# Nanobody changes at a strand-rich site on bacterial dihydrofolate reductase

A phenylalanine on a strand of bacterial dihydrofolate reductase lay between two loops of the starting nanobody, in a site mixing aromatic and charged residues. Every structure and binding effect described here was computed rather than measured.

Target sequence: MILSHIVAVSENEVIGKDNKLLWHFSEDLTYFKKRTSGKIMIMGRKTFDSLGKPLPKRFHIVISRSLINSNNDQVKYVSSLQDAYTLAEKMTLSDSWPEEVMIVGGGQIYKESLADTDFIYLTRIPGEFNGDIHYSLTLPKDFGLAYSQFSDAHPGLRYEIWSRERSSSED

Starting nanobody: QVQLQESGGGLVQAGGSLRLSCAASGSSGSFNLAGWYRQAPGKQREFVAISVFGINDYAGSVKGRFTISRDNAKNTVYLQMNSLEPEDTAVYYCNVLVRGRFYWGQGTQVTVSA

This is the structural model for those sequences.
Amino acid sequence: MILSHIVAVSENEVIGKDNKLLWHFSEDLTYFKKRTSGKIMIMGRKTFDSLGKPLPKRFHIVISRSLINSNNDQVKYVSSLQDAYTLAEKMTLSDSWPEEVMIVGGGQIYKESLADTDFIYLTRIPGEFNGDIHYSLTLPKDFGLAYSQFSDAHPGLRYEIWSRERSSSED
Amino acid sequence: QVQLQESGGGLVQAGGSLRLSCAASGSSGSFNLAGWYRQAPGKQREFVAISVFGINDYAGSVKGRFTISRDNAKNTVYLQMNSLEPEDTAVYYCNVLVRGRFYWGQGTQVTVSA
């Protein structure tokens, strides 16, 4: 199982306010859908609720402390991040899901999962925003920049991919 | 541990085509990130194309002309270059990510004559 964050972050490290996005770039939404389609997503309950409804063509693992039944076969509730990892790994090994599992928020889930994450898809949003949910742009030092390209359509919008190097693995 | 060998470079007239290959050896399993970069004399290395978990992206200067692809059975990454221009003249390098570490090839020369 490979764990990836996908996140859009402003220049002042804001990712949202009151569980809502503070910007609208259709290109970035298209990028999000492209990167998550056909994959397992892990998210917090508030992030899932903000979608309005499950997104097509992907599986939703939703972390919630409340016992919740789902009648949607693309949605499963779990009680912890560790339980989300256990379910996702089972699905990638036994049920032929892609090995890349996407962590899509919110802020607390990003924070708790960062140490376990192999890749970060980071969209840099131009400008500063007044928000209450943050993602640090000071990444752990074992992440290296693997890819960075500016949007052709929106000056200042930039797509980055960061990859963690595991230094213990040379043998 | 992982060694990359680029091939397929050479001299071609403007408007022509070349297919570069990057064969990985000493690796087991697939690589999830592979890319092509190029460096012209006196310039910095620049991005050309990348494939990340099967999703491809290209530098604006090569969109529509170049195509990155993979053959997982051969552990080989390709760059199909069509409609070549003299500005495409450079040493082309591939890289791959294996277990969190980048590996680079030594490069192959592409020269496009007017």
């Amino acid at each position: 199982m490979i764990l990836s964050h996908i996140v859009a972050v402003s220049e002042n490290e804001v990712i949202g306010k009151d569980n809502k996005l503070l910007w609208h770039f259709s290109e970035d939404l298209t990028y999000f859908k492209k990167r998550t389609s056909g994959k397992i997503m892990i998210m917090g309950r508030k992030t899932f609720d903000s979608l309005g409804k499950p997104l097509p063509k992907r599986f939703h693992i939703v972390i919630s402390r409340s016992l919740i039944n789902s009648n949607n076969d693309q949605v499963k509730y779990v009680s912890s991040l560790q339980d989300a990892y256990t379910l996702a790994e089972k699905m990638t090994l036994s049920d032929s899901w892609p090995e890349e599992v996407m962590i899509v928020g919110g802020g607390q889930i990003y924070k708790e999962s960062l140490a376990d994450t192999d890749f970060i898809y980071l969209t840099r949003i131009p400008g500063e925003f007044n928000g209450d949910i943050h993602y640090s742009l000071t990444l752990p030092k074992d992440f290296g920049l693997a890819y960075s390209q500016f949007s052709d359509a929106h000056p200042g919008l930039r797509y980055e991919i960061w990859s963690r190097e595991r230094s213990s693995s040379e043998d | 541990q992982v060694q990359l060998q680029e091939s397929g470079g050479g001299l071609v007239q403007a408007g022509g085509s070349l297919r570069l290959s990057c064969a990985a050896s000493g690796s087991s399993g697939s690589f999830n990130l592979a890319g092509w970069y190029r460096q012209a004399p006196g310039k910095q290395r620049e991005f050309v194309a990348i494939s990340v978990f099967g999703i491809n992206d290209y530098a604006g200067s090569v969109k529509g002309r170049f195509t990155i692809s993979r053959d997982n059975a051969k552990n080989t990454v390709y760059l199909q270059m069509n409609s070549l221009e003299p500005e495409d003249t450079a040493v082309y390098y591939c890289n791959v990510l294996v277990r969190g570490r980048f590996y680079w090839g030594q490069g192959t020369q592409v020269t496009v004559s007017a």

Residues were numbered sequentially along each chain, not by an antibody scheme. Each mutant was made from the current lead and compared with it.

## L97Y

In the binder's CDR3, Leu97 rested against target Phe119. Replacing it with tyrosine gave a predicted gain, and the mutant became the current lead. Tyr97 kept that contact, reached target Ser163 and Arg164, and hydrogen-bonded to the Arg164 backbone. Its hydroxyl-tipped ring probably helped by spanning nonpolar and polar surfaces.

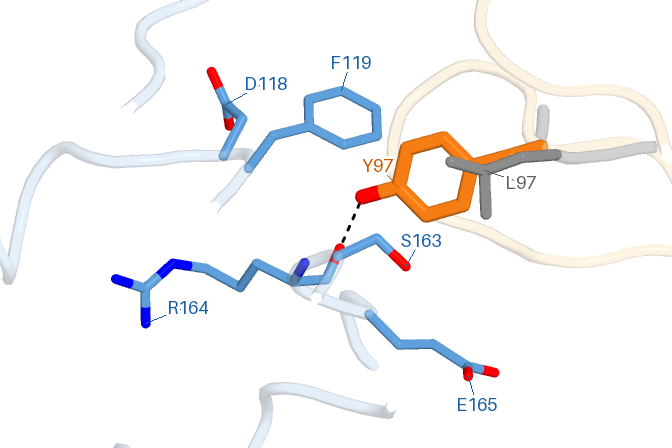
L97Y near target Phe119, Ser163 and Arg164, with the old side chain gray, the new one orange and target residues blue. Here and below, any dashes link polar atoms that lie close in one sampled model; the text goes by what most predictions agree on, which may be fewer bonds.

## F53V+I55V

In CDR2, Phe53 touched target Ile2, Glu100 and Phe119, while Ile55 lay against target Lys34 and Arg35. The predicted effect of two valines was strongly negative. Val55 kept both partners, but Val53 retained only Glu100. Lost nonpolar packing was a plausible cause, although neither change was tested alone.

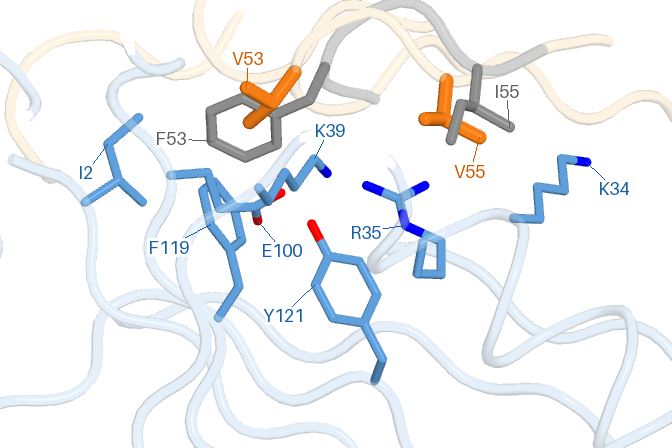
F53V+I55V with target Ile2, Lys34, Arg35, Glu100 and Phe119.

## F53W

The binder's Phe53, beside target Ile2, Glu100 and Phe119, was enlarged to tryptophan. Predicted binding was greatly reduced. Trp53 reached target Glu99 and hydrogen-bonded to Glu100 but left Phe119, suggesting that the larger ring fitted poorly.

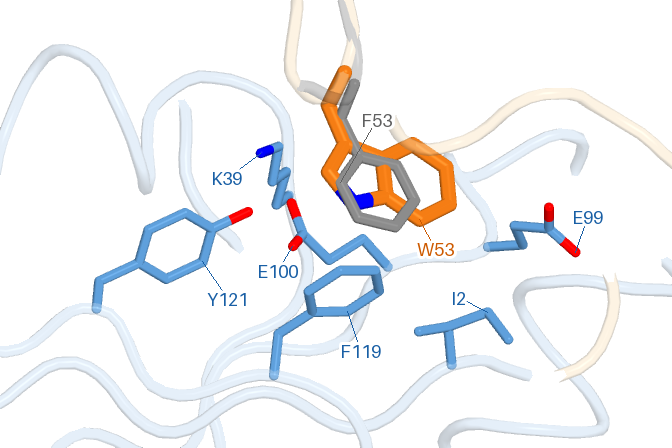
F53W with target Ile2, Glu99, Glu100 and Phe119.

## F53L

Leucine next replaced the Phe53 ring that met target Ile2, Glu100 and Phe119. The result was a large predicted loss. Leu53 touched all three residues, so the contacts did not explain it.

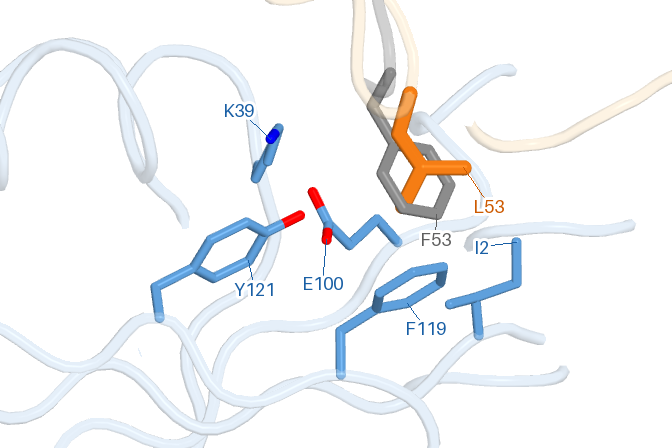
F53L with target Ile2, Glu100 and Phe119.

## G100R

Gly100 in CDR3 shared a backbone hydrogen bond with target Arg166. Arginine here was predicted to strengthen binding and was carried forward. Arg100 kept that bond, formed a salt bridge with target Asp118 and hydrogen-bonded to the target's Met1 backbone. The charge pairing and added packing apparently outweighed its closeness to the positive Arg166.

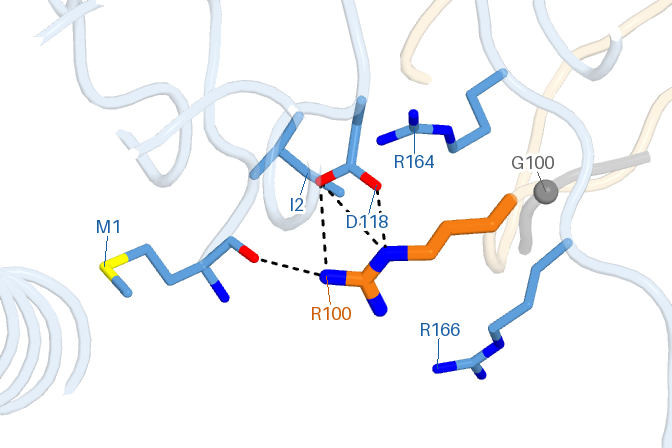
G100R with target Met1, Asp118 and Arg166.

## G54A

Gly54 in CDR2, which had no lasting target contact, became alanine. Predicted binding was unchanged, and the current lead stood. Ala54 found no partner either, which probably explained the tolerance.

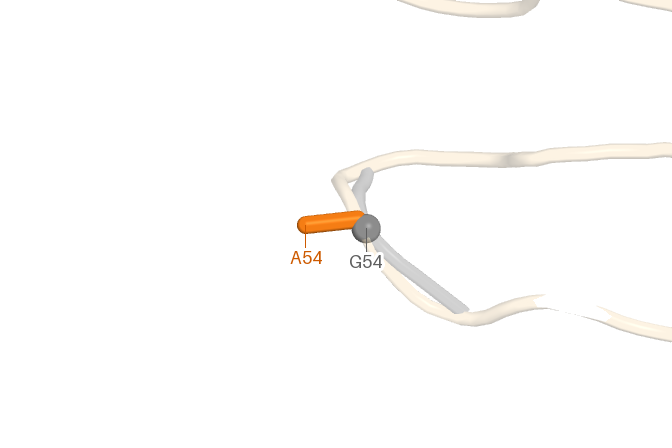
G54A, with no target residue near enough to draw.

## V52D

Val52 in CDR2 touched target Phe119, Tyr121 and Ile161, and its backbone hydrogen-bonded to Arg35. Aspartate had a neutral predicted effect and was not kept. Asp52 added a salt bridge to Arg35 and a hydrogen bond to Tyr121 but lost Phe119. The cost of stripping water from a carboxylate may have offset the new bonds.

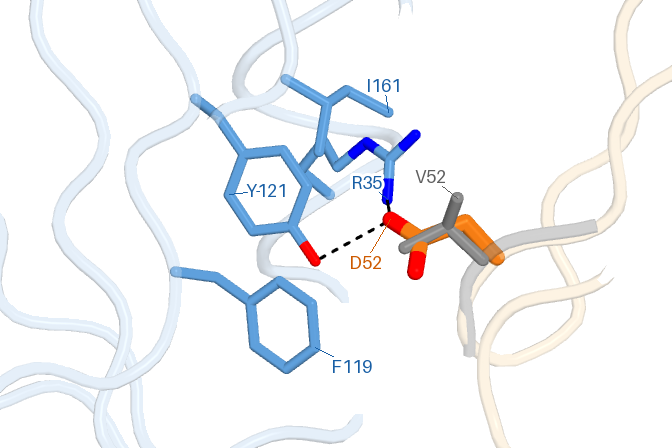
V52D with target Arg35, Phe119, Tyr121 and Ile161.

## I55L

The binder's Ile55, lying against target Lys34 and Arg35, was exchanged for leucine. Predicted binding stayed about level, so isoleucine remained. Leu55 met the same residues, suggesting that branching mattered little.

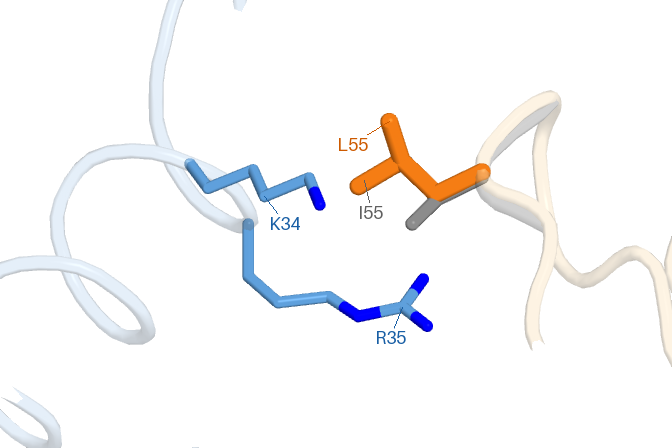
I55L with target Lys34 and Arg35.

## A59V+F102H

Ala59 in CDR2 only grazed target Gln149, while Phe102 in CDR3 contacted target Ser163 and Glu165. With valine and histidine in their places, the mutant was expected to be a stronger binder and became the current lead.

Val59 settled against target Tyr147 and hydrogen-bonded to it through its own backbone. His102 kept the Glu165 contacts and added a hydrogen bond to Ser163. Framework Phe47 also gained contact with target Leu145, Ala146 and Ser148. Either the broader packing or the new bonds could have helped, and neither change was isolated.

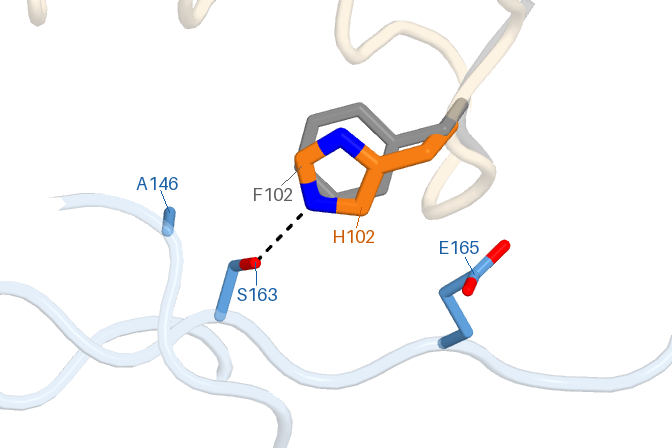
F102H with target Ala146, Ser163 and Glu165.

## V59A+R100G

Two reversions removed Val59, which lay on target Tyr147, and Arg100, which paired with target Asp118. Together they were predicted to weaken binding greatly. Both interactions disappeared, and the binder's Phe47 lost its new contacts. The surviving backbone bond to target Arg166 apparently could not compensate, though each reversion's share was unknown.

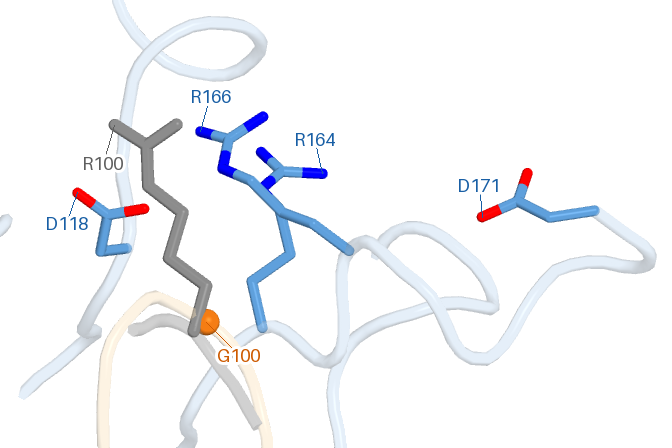
R100G with target Asp118 and Arg166.

## F53K+I55V

Phe53 now touched target Ile2, Glu99, Glu100 and Phe119, and Ile55 still met target Lys34 and Arg35. Substituting lysine and valine brought a large predicted loss. Val55 kept its partners, while Lys53 formed a salt bridge with Glu99 but abandoned Ile2 and Phe119. Charge pairing seemed a poor replacement for nonpolar packing, although I55V may have contributed.

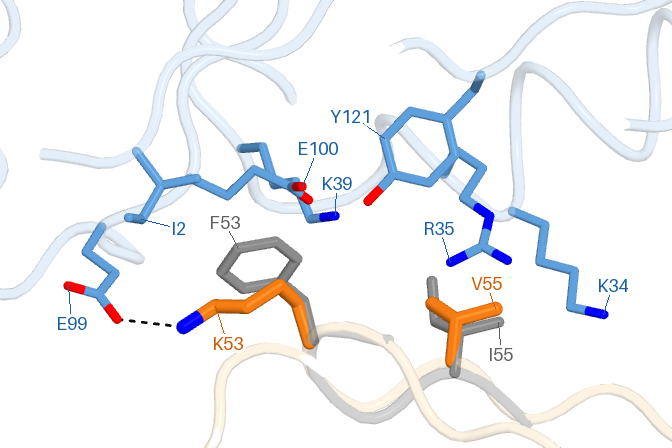
F53K+I55V with target Ile2, Lys34, Arg35, Glu99 and Glu100.

## N32D

Asn32 in CDR1 hydrogen-bonded to target Glu99 and touched Phe119. Aspartate left predicted binding essentially unchanged and was not adopted. Asp32 stayed on Phe119 but lost the bond and placed a like charge near Glu99, suggesting that this bond contributed little.

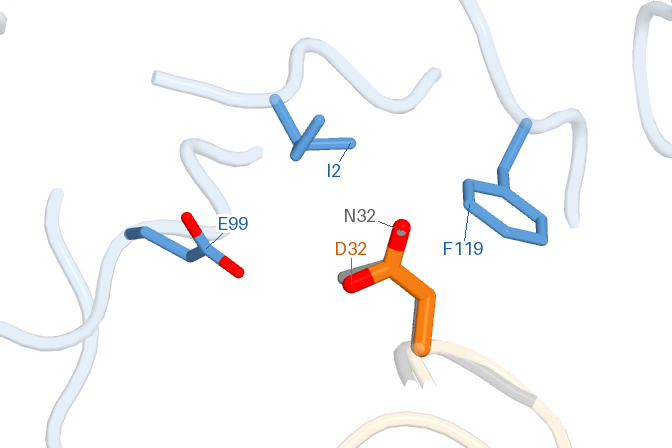
N32D with target Ile2, Glu99 and Phe119.

## L33Y

Leu33 in CDR1, another neighbour of target Phe119, became tyrosine. The predicted effect was negative. Tyr33 lay against target Ala146 and hydrogen-bonded to its backbone, but neither it nor the binder's Asn32 now touched Phe119. The bulkier side chain probably disturbed local packing.

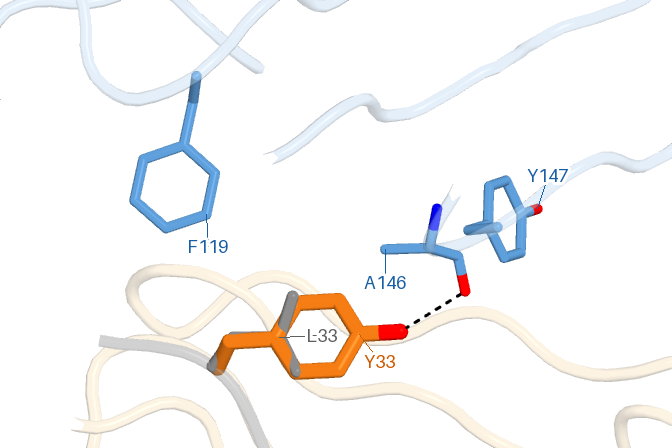
L33Y with target Phe119, Ala146 and Tyr147.

## R101K

Arg101 in CDR3 only brushed target Glu165, Arg166 and Ser167. Lysine made no clear difference to predicted binding, and arginine stayed. Lys101 formed a salt bridge with target Asp171, perhaps worth little because chain ends tend to be mobile and solvated.

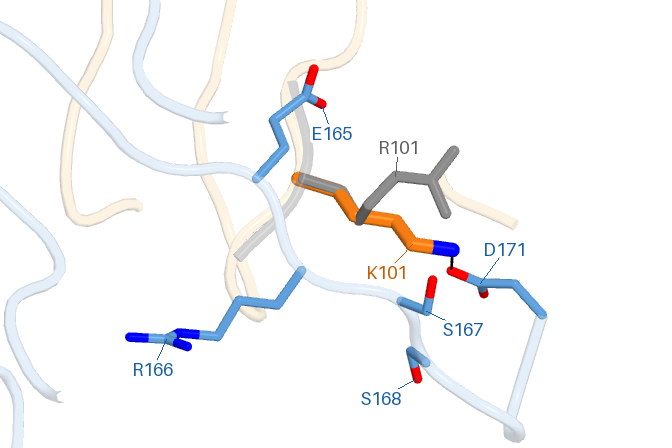
R101K with target Glu165, Arg166, Ser167 and Asp171.

## N32L+R100L

Leucines replaced Asn32, which contacted target Glu99 and Phe119, and Arg100, which contacted target Asp118 and Arg166. This mutant was expected to be a weaker binder. Leu32 touched target Ile2 and Phe119, while Leu100 held only Arg166. Losing the Asp118 salt bridge was a likely cause, but N32L and reduced packing by the binder's Phe47 could not be excluded.

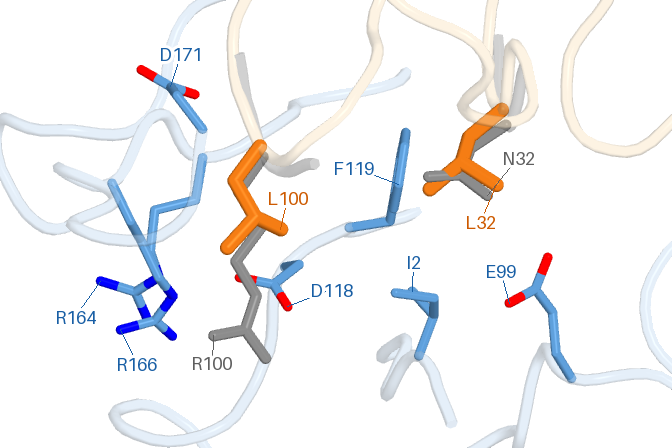
N32L+R100L with target Ile2, Glu99, Asp118, Phe119 and Arg166.

## R101E

The binder's Arg101, at the fringe of target residues Glu165 to Ser167, had its charge reversed. Predicted binding was reduced. Glu101 leaned on target Arg166 without a salt bridge, and framework Phe47 lost target Leu145, Ala146 and Ser148. The interface may have shifted, but the local contacts offered no clear reason.

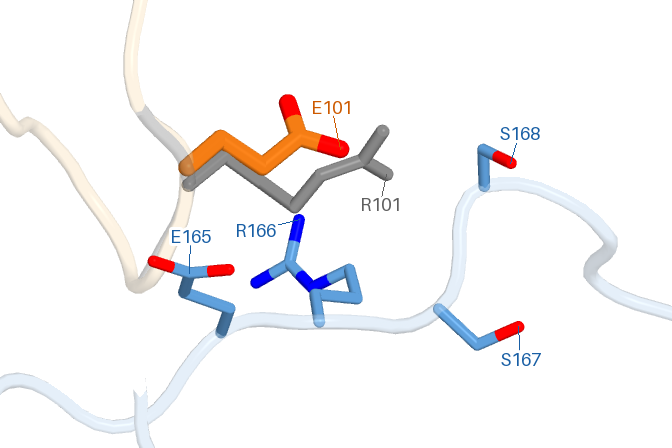
R101E with target Glu165, Arg166 and Ser167.

## F53L, revisited

Leucine again replaced Phe53, which touched target Ile2, Glu99, Glu100 and Phe119 in the current lead. Predicted binding was about unchanged, in contrast to the earlier large loss, and phenylalanine was retained. Leu53 kept only Ile2 and Glu100, so its contacts did not explain the tolerance. The intervening G100R+A59V+F102H changes may have lessened dependence on this ring.

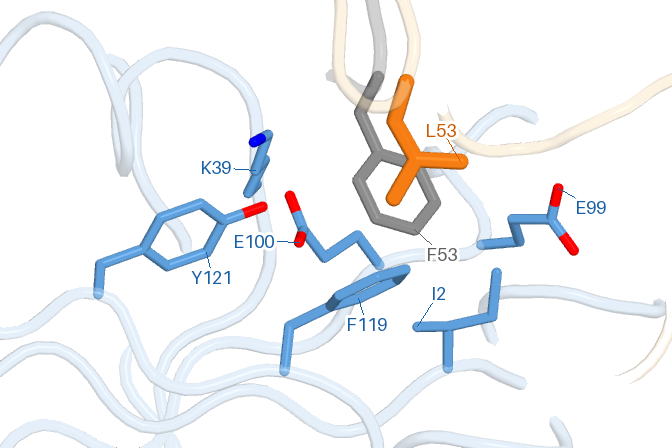
F53L with target Ile2, Glu99, Glu100 and Phe119.

## The final design and what the target favored

The best design carried A59V+L97Y+G100R+F102H. Its predicted binding was greatly improved over the start, and its interface was modelled with confidence.

Final sequence: QVQLQESGGGLVQAGGSLRLSCAASGSSGSFNLAGWYRQAPGKQREFVAISVFGINDYVGSVKGRFTISRDNAKNTVYLQMNSLEPEDTAVYYCNVYVRRRHYWGQGTQVTVSA

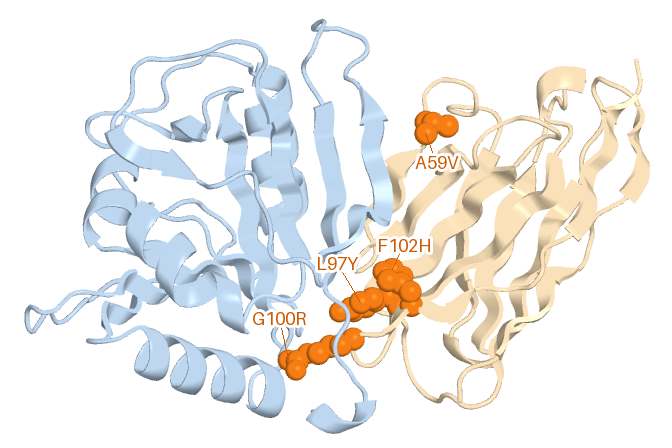
The final complex, with the target pale blue, the binder pale orange and changed side chains as orange spheres.

In CDR3, the predictions favored tyrosine at 97, linking target Phe119 to the Arg164 backbone, and arginine at 100, pairing with target Asp118. As a pair, they also favored a small branched side chain at 59 against target Tyr147 and a hydrogen-bonding ring at 102 beside target Ser163, supported by framework Phe47. Phenylalanine was the most dependable choice at 53, near target Ile2 and Phe119, with leucine tolerated only in the later lead.

The predictions disfavored tryptophan at 53, tyrosine at 33, glutamate at 101, and double changes that removed Arg100 or put valine or lysine at 53. New salt bridges from binder positions 52 and 101 brought no predicted gain. The favored changes added polar bonds while preserving or extending the packing already present.